User: The target is FeoA, a ferrous iron uptake system component from Cyclobacteriaceae.

Target sequence: MTADQLKISHSAIIEDLIDSPLKVNLMELGFLPGKKITLQFKAPSNGPLAFLIENTLLALRKQEAALLQVKIIS

Starting antibody Fv, with heavy (HC) and light (LC) chains each numbered sequentially: VH: EVQLVQSGAEVKKPGSSVKVSCKASGYTFTDYPMHWVRQAPGQGLEWIGEIDPEDGKTNYNQKFKDRATLTVDKSTSTAYMELSSLRSEDTAVYYCARDEMDLLSTEYDFIWGQGTLVTVSS VL: DIQMTQSPSSVSASVGDRVTITCKASQGEHTWRAWYQQKPGKSPKLLIYAINKLQSGVPSRFSDSGSGTDFTLTISSLQPEDFATYFCQQINEYSMTFGGGTKVEIK

Here is the predicted structure of the unmutated complex.
């Protein structure tokens, strides 16, 4: 599944990043394979999703979060 | 450059409806939800609702749920807000707004339309 | 829907004063918060969003503190350009709510 499908307060491990023009930018922000993410906040509809990753809160749009392949762990 | 250009001011009678348009340019229209916000003279901001242009799904402030209708036309990149059963307290400036958040921007802000004054008077 | 109370409704202060504006929300779990500045005839300008993060070009004298339900905007040393109305905002998965506003007047 992809990170945009994660529920609030649920966590996942990033398995891979889908090829895209944003792949390097996502990696530079710390979205790397093996990292745990937790969805903390979500704006209405297709607005930003805020993920906790290594004690840092980072926001992604739904289409950006959809570039992260994840496996749910809770 | 991202721009939101709204239709012109309107004067309406109580009990009628108004439909305000918001034409978007400079970005992929279907990638961002469109919000509608109003501000009565001398008052604070009031969120009316939002629409996802991709699938047309809406989310309304409960206060407006029975009177507001949000729609889009993907072919013209235009969003619409219709408010029915107008009353004098609906006199306000109505804004469309798109959030500005993305990876290449470190800011979470809104890009606002210029506003549309709707005056409801007898 | 989140109910939001912003206080005070207005404040009169001198240049250099510390100004504090408070918002109380009916719920705060899984929410974003923000503060906006609005000058007459202009659209709102974002000052601070989420976890006390200043927008680009916003002076460091502006800060946010508190919890998801009780939060405060502080202007540590009021400047003449800070004359404006300030609004708090909360966003959750279903809605967006603004405070009623606080008009800051320079004596």
């Amino acid at each position: 599944m992809t990170a945009d499908q994660l529920k609030i307060s649920h966590s996942a491990i990033i398995e891979d990043l889908i090829d895209s023009p944003l792949k390097v930018n996502l990696m530079e922000l710390g979205f790397l394979p093996g990292k745990k993410i937790t969805l903390q906040f979500k704006a209405p509809s297709n607005g930003p999703l805020a993920f906790l990753i290594e004690n840092t809160l980072l926001a992604l749009r739904k289409q950006e979060a959809a570039l992260l392949q994840v496996k749910i762990i809770s | 450059e991202v721009q939101l250009v709204q239709s012109g001011a309107e004067v309406k009678k109580p009990g009628s409806s108004v439909k305000v348009s918001c034409k978007a340019s400079g970005y992929t229209f279907t990638d961002y939800p469109m919000h509608w916000v109003r501000q009565a003279p001398g008052q604070g901001l009031e969120w009316i609702g939002e629409i996802d242009p991709e699938d047309g799904k809406t989310n309304y402030n409960q206060k407006f749920k029975d009177r507001a209708t949000l729609t889009v036309d993907k072919s013209t990149s235009t969003a619409y807000m219709e408010l029915s059963s107008l009353r004098s307290e609906d006199t306000a400036v109505y804004y469309c707004a798109r959030d500005e958040m993305d990876l290449l921007s470190t800011e979470y802000d809104f890009i606002w339309g210029q506003g549309t004054l709707v005056t409801v008077s007898s | 829907d989140i109910q939001m109370t912003q206080s005070p409704s207005s404040v009169s202060a001198s240049v250099g004063d510390r100004v504090t504006i408070t918002c109380k929300a009916s719920q705060g779990e899984h929410t974003w918060r923000a503060w906006y500045q609005q000058k007459p005839g202009k659209s709102p300008k974002l000052l601070i969003y989420a976890i006390n993060k200043l927008q680009s070009g916003v002076p460091s004298r502006f800060s946010d503190s508190g919890s998801g339900t009780d939060f405060t905007l502080t202007i540590s040393s009021l400047q003449p350009e800070d004359f404006a109305t300030y609004f708090c905002q909360q966003i959750n998965e279903y809605s967006m709510t603004f405070g009623g506003g606080t008009k800051v007047e320079i004596k």

All structures and outcomes here come from computational predictions, not measurements.

What does HC Phe29Leu/Thr30Asn/Asp99Glu do?

Model: It performs about the same as the starting design in silico, so the start remains the baseline. HC Glu99 keeps the salt bridge that aspartate makes with target Arg61, suggesting that either acid can reach. HC positions 29 and 30 make no lasting target contact before or after.

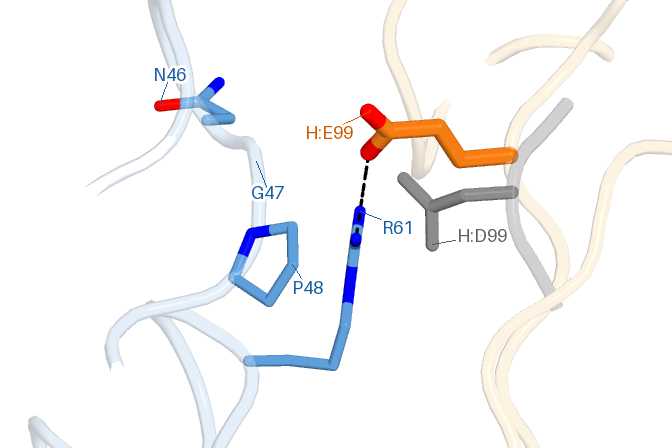
HC Asp99Glu, with the old side chain gray, the new one orange, and target Asn46, Gly47, Pro48 and Arg61 blue. In every panel, a dashed line is a polar contact in that particular model; the text counts only contacts that most of the models share.

User: What about HC Phe110Met?

Model: Predicted binding is essentially unchanged, and the baseline stays. Neither side chain at this CDR-H3 position engages the target. Elsewhere, HC Pro33 gains contact with target Gly47, to no evident benefit.

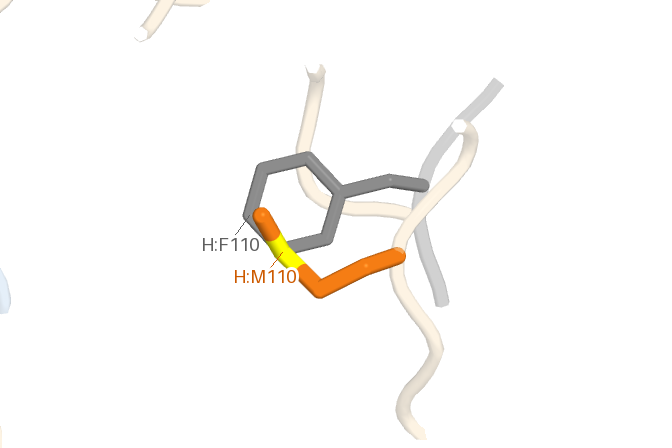
HC Phe110Met, with no target residue near enough to show.

User: How does HC Asp102Glu/Thr106Ser with LC Tyr94Glu fare?

Model: It matches the baseline in silico and is not kept. With old or new residues, HC position 102 only grazes target Glu64, LC position 94 only grazes target Pro44, and HC position 106 finds no stable partner.

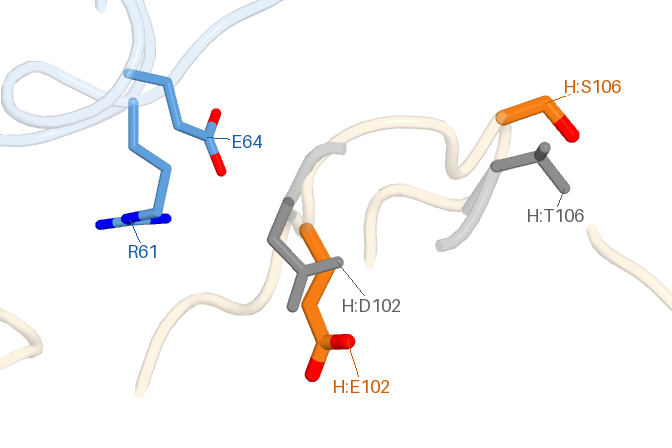
HC Asp102Glu/Thr106Ser, shown with target Arg61 and Glu64.

User: And HC Thr106Gln?

Model: This mutation is predicted to strengthen binding greatly, and it enters the baseline. Where threonine makes no lasting contact from CDR-H3, glutamine lies against target Leu58 and Ala59 and hydrogen-bonds to the Ala59 backbone. Its extra length probably lets the amide reach this strand. LC Ile91 also picks up target Phe41.

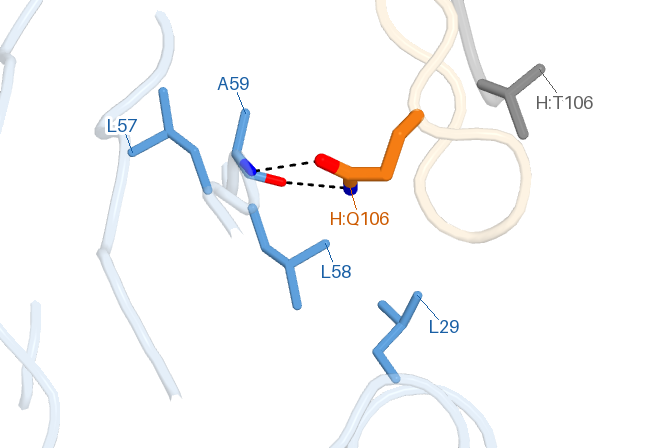
HC Thr106Gln beside target Leu29, Leu57, Leu58 and Ala59.

User: What happens with LC Asn92Leu/Glu93Arg/Ser95Leu?

Model: It underperforms the baseline in silico and is dropped. In CDR-L3, LC Leu92 gains packing against target Phe41, but LC Arg93 loses the glutamate's backbone hydrogen bond, packing and salt bridge with target Lys42. LC Leu95 is out of contact, and LC His30 lets go of target Ile8 and Ser9. Losing the lysine contacts may matter, though no mutation is isolated.

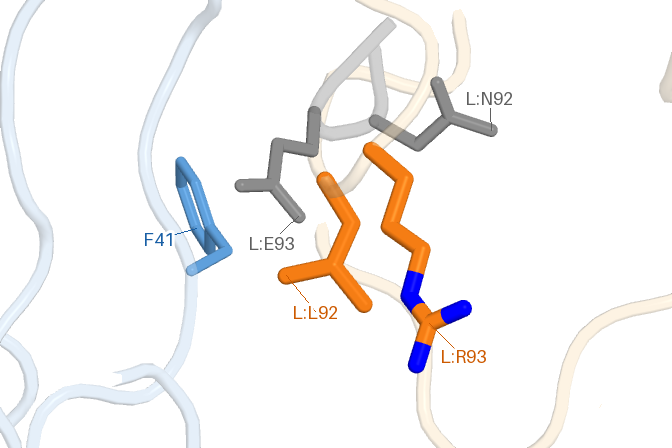
LC Asn92Leu/Glu93Arg near target Phe41, with the old binder overlaid on the new pose.

User: What does HC Met101Arg do?

Model: It is predicted to weaken binding, so methionine stays. Methionine rests on target Pro48 and Ala59. Arginine keeps Ala59 and forms a salt bridge with target Glu64, but gives up Pro48 and brings its positive charge close to target Arg61. Repulsion and lost packing plausibly outweigh the new ion pair.

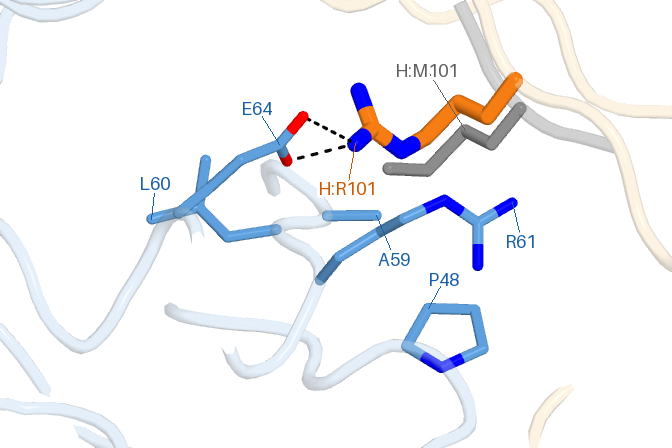
HC Met101Arg among target Pro48, Ala59, Arg61 and Glu64.

User: How about HC Asp52Gln/Met101Asp with LC His30Trp?

Model: This trial underperforms by a wide margin in silico and is discarded. HC Asp101 pairs with target Arg61 but abandons the packing on Pro48 and Ala59. HC position 52 trades target Ser45 for a hydrogen bond to Asn46, while LC Trp30 loses histidine's contacts with target Ile8, Ser9 and Gln40. Charge again seems a poor substitute for packing at HC position 101, but the other mutations may share the cost.

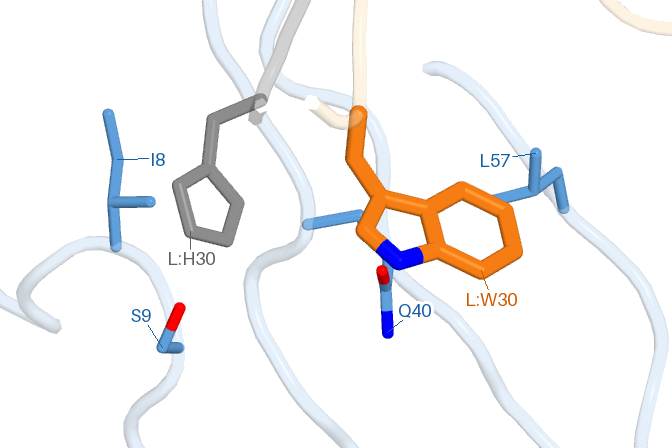
LC His30Trp with target Ile8, Ser9, Gln40 and Leu57.

User: And LC Ser95Ala alone?

Model: Predicted binding holds level, and the baseline stands. Both residues merely brush target Pro44, so the hydroxyl appears to add little.

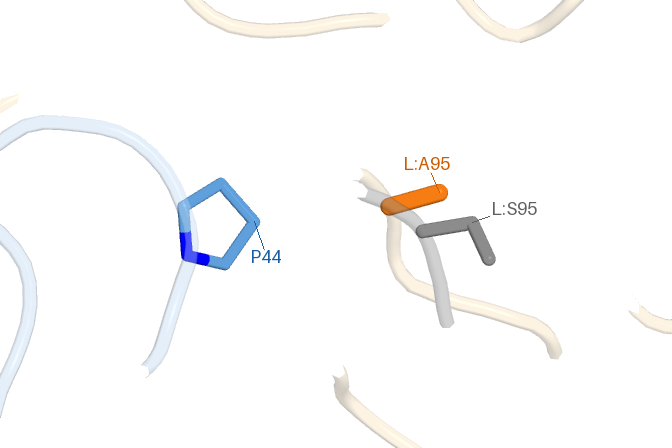
LC Ser95Ala next to target Pro44.

User: What comes of HC Asp99Tyr/Leu104Thr with LC His30Thr?

Model: It comes out about even in silico and is not adopted. HC Tyr99 replaces the salt bridge to target Arg61 with packing on Gly47 and Pro48 and a hydrogen bond to the Asn46 backbone. HC Thr104 loosens contact with target Asn25, and LC Thr30 loses histidine's contacts. Gains may offset losses, or the lost contacts may be worth little.

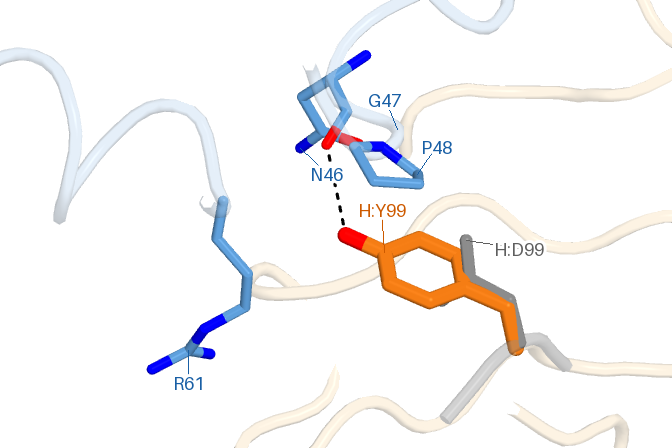
HC Asp99Tyr with target Asn46, Gly47, Pro48 and Arg61.

User: What about HC Asp52Tyr with LC Ile51Met/Ser95Glu?

Model: No real change in binding is predicted, so the baseline remains. HC Tyr52 moves from target Ser45 to pack against and hydrogen-bond with Asn46. LC Met51 keeps target Leu57 and adds Phe41, which LC Ile91 releases, while LC Glu95 stays at the fringe. New contacts need not bring a net gain.

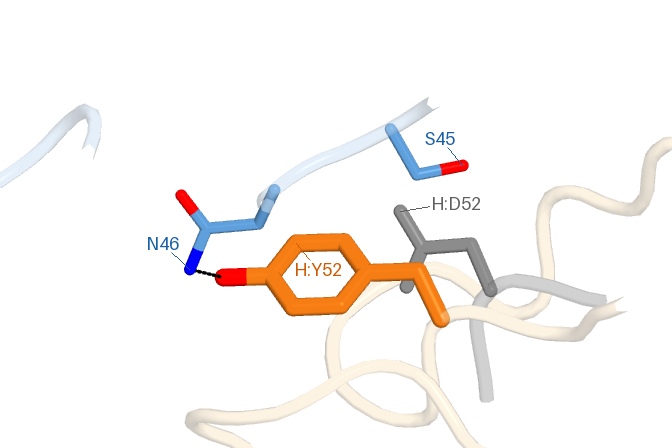
HC Asp52Tyr beside target Ser45 and Asn46.

User: How does HC Met101Leu with LC His30Gly/Ser95Gly do?

Model: It outperforms the baseline in silico, and all three mutations carry forward. HC Leu101 retains target Pro48 and Ala59 and also reaches Leu60, consistent with a preference for hydrophobic side chains here. LC Gly30 gives up histidine's hydrogen bonds, but neighboring LC Glu29 now bonds to target Ser9. LC Gly95 still only skims target Pro44. The leucine is a plausible contributor, though its effect cannot be separated from that of the glycines.

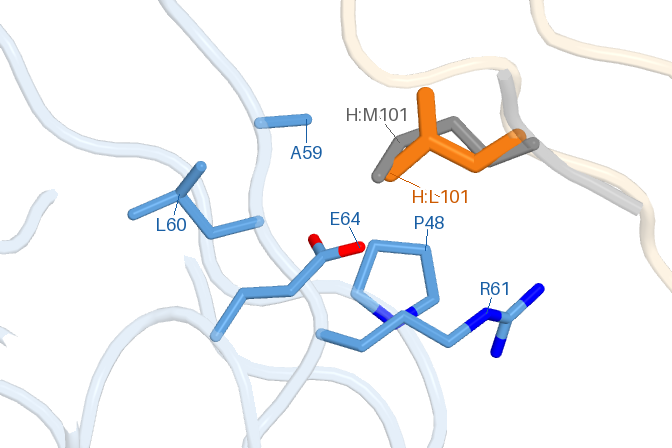
HC Met101Leu among target Pro48, Ala59, Leu60, Arg61 and Glu64.

User: And HC Glu54Lys?

Model: It is on a par with the new baseline in silico and is left out. Neither residue holds a target contact from this CDR-H2 position, which probably explains why reversing the charge is tolerated.

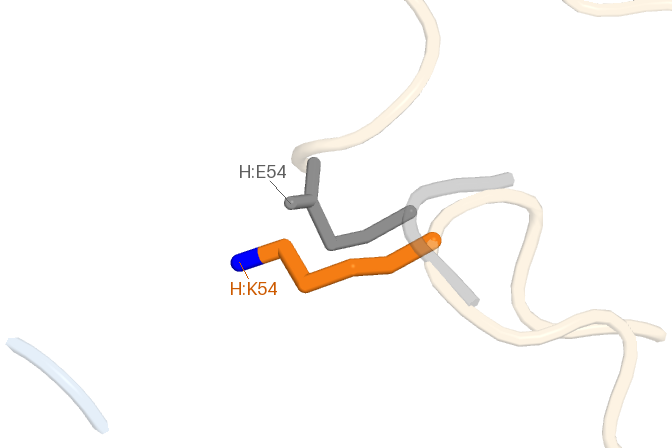
HC Glu54Lys, with no target residue within drawing range.

User: What does HC Asp99Ile with LC Glu93Ile/Gly95Trp do?

Model: The set is predicted to weaken binding sharply and is rejected. HC Ile99 touches target Pro48 but cannot form the salt bridge to Arg61. HC Tyr108 loses Pro48, and HC Asp31 loses its bond to target Asn46. LC Ile93 preserves the backbone bond and packing with target Lys42, and LC Trp95 hardly meets the target. Since the trial with HC Tyr99 tolerates losing the same salt bridge, that loss alone is an incomplete explanation.

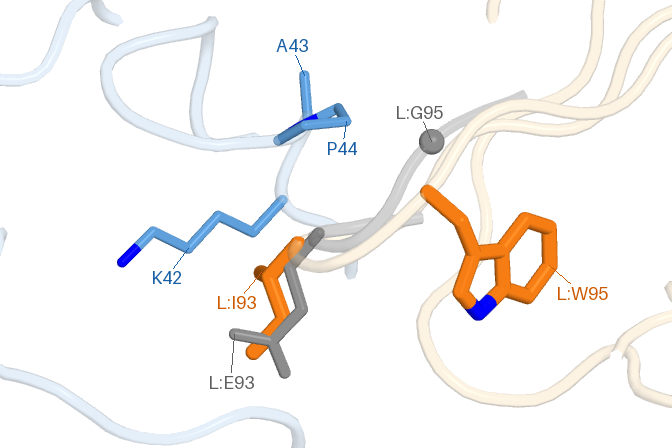
LC Glu93Ile/Gly95Trp near target Lys42, Ala43 and Pro44.

User: What about HC Leu103Phe with LC Glu93Phe/Gly95Glu?

Model: In silico it underperforms badly, leaving the baseline in place. HC Phe103 keeps leucine's contacts with target Leu26, Leu29 and Glu64 and adds Asn25 and Leu60, but HC Leu101 loses target Pro48. LC Phe93 still lies against target Lys42 without the backbone hydrogen bond, and LC Glu95 makes no lasting contact. The rings may displace their loops, although this trial cannot assign the cause.

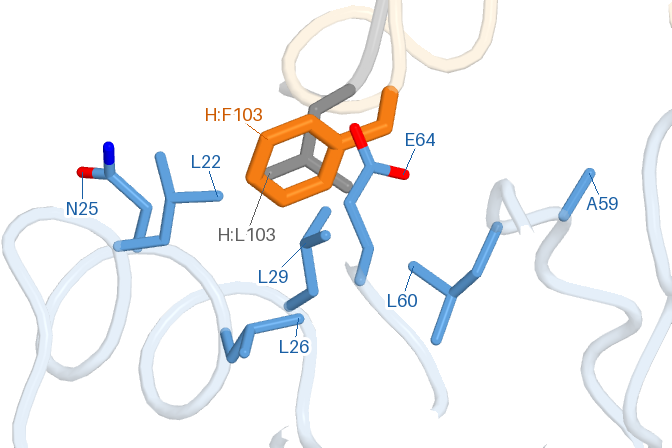
HC Leu103Phe with target Asn25, Leu26, Leu29, Leu60 and Glu64.

User: How does HC Gln106Arg fare?

Model: Much weaker binding is predicted, so glutamine stays. Arginine still hydrogen-bonds to the target Ala59 backbone, and it adds contact with Leu29 and a salt bridge to Glu64. However, the packing on target Leu58 and Ala59 disappears, and HC Leu103 loses Glu64. Glutamine's value therefore seems to depend on its fit along the strand, beyond the hydrogen bond itself.

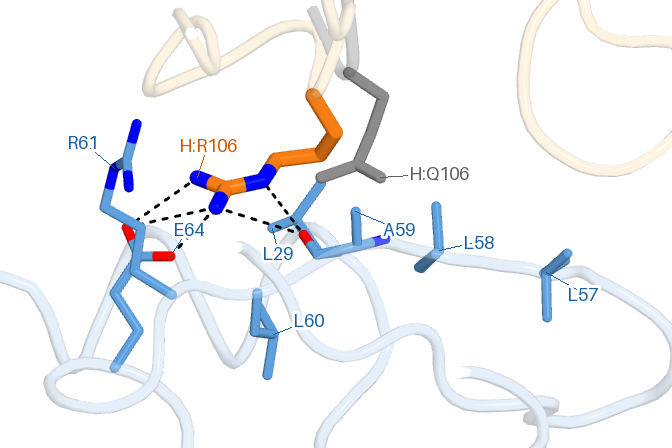
HC Gln106Arg with target Leu29, Leu58, Ala59 and Glu64.

User: And HC Leu104His/Gln106Ile with LC Trp32Ile?

Model: It underperforms heavily in silico and is set aside. HC Ile106 touches target Leu57 in place of Leu58 and Ala59, and its side chain cannot hydrogen-bond. LC Ile32 keeps target Phe41 but loses tryptophan's reach across Pro48, Ala50 and Ala59. HC position 104 shifts from target Asn25 to Leu29. The losses around target Ala59 are a likely cause, with each mutation's share unknown.

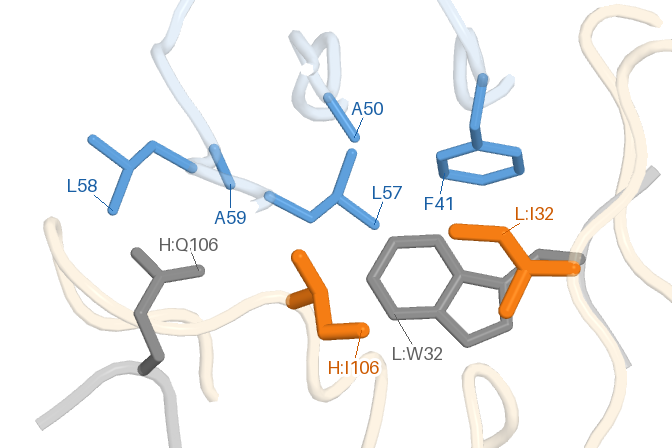
HC Gln106Ile and LC Trp32Ile near target Phe41, Ala50, Leu57, Leu58 and Ala59, with the old binder overlaid on the new pose.

User: Which design does best overall?

Model: The one carrying HC Met101Leu/Thr106Gln and LC His30Gly/Ser95Gly. It far outperforms the start in silico, and its interface is predicted with confidence.

Its sequence: VH: EVQLVQSGAEVKKPGSSVKVSCKASGYTFTDYPMHWVRQAPGQGLEWIGEIDPEDGKTNYNQKFKDRATLTVDKSTSTAYMELSSLRSEDTAVYYCARDELDLLSQEYDFIWGQGTLVTVSS VL: DIQMTQSPSSVSASVGDRVTITCKASQGEGTWRAWYQQKPGKSPKLLIYAINKLQSGVPSRFSDSGSGTDFTLTISSLQPEDFATYFCQQINEYGMTFGGGTKVEIK

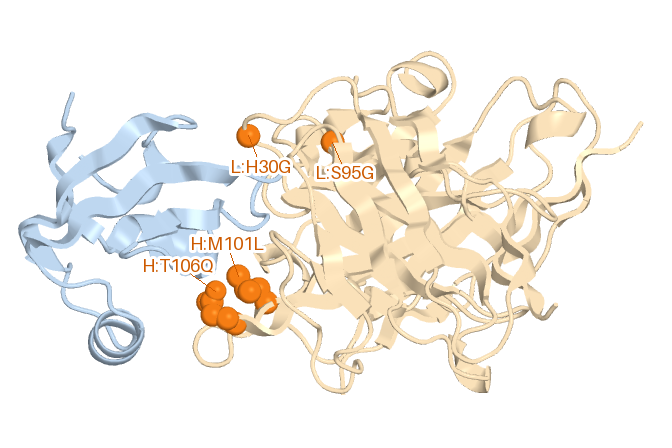
The whole final complex, with the target pale blue, the binder pale orange and the side chains that differ from the start as orange spheres.

User: What does this target want from a binder?

Model: The predictions favor close packing around target Pro48 and the strand from Leu58 to Leu60. The clearest preference is for glutamine at HC position 106, which lies along that strand and bonds to its backbone. At HC position 101 they favor a hydrophobic residue such as leucine or methionine.

They also favor keeping LC Trp32 spread over target Phe41, Pro48, Ala50 and Ala59, HC Leu103 against the target's helical Leu26 and Leu29, and LC Glu93 paired with target Lys42, though that evidence comes from combined mutations. Either acid at HC position 99 can pair with target Arg61. HC Asp31, Pro33 and Glu50 meet the target loop from Pro44 to Asn46, but alternatives there are untested.

The changes to avoid, by these predictions, are charge at HC position 101, arginine at HC position 106, and more generally a new salt bridge bought at the cost of packing on this patch. Little is expected from mutating positions out of contact, such as HC 54 and 110.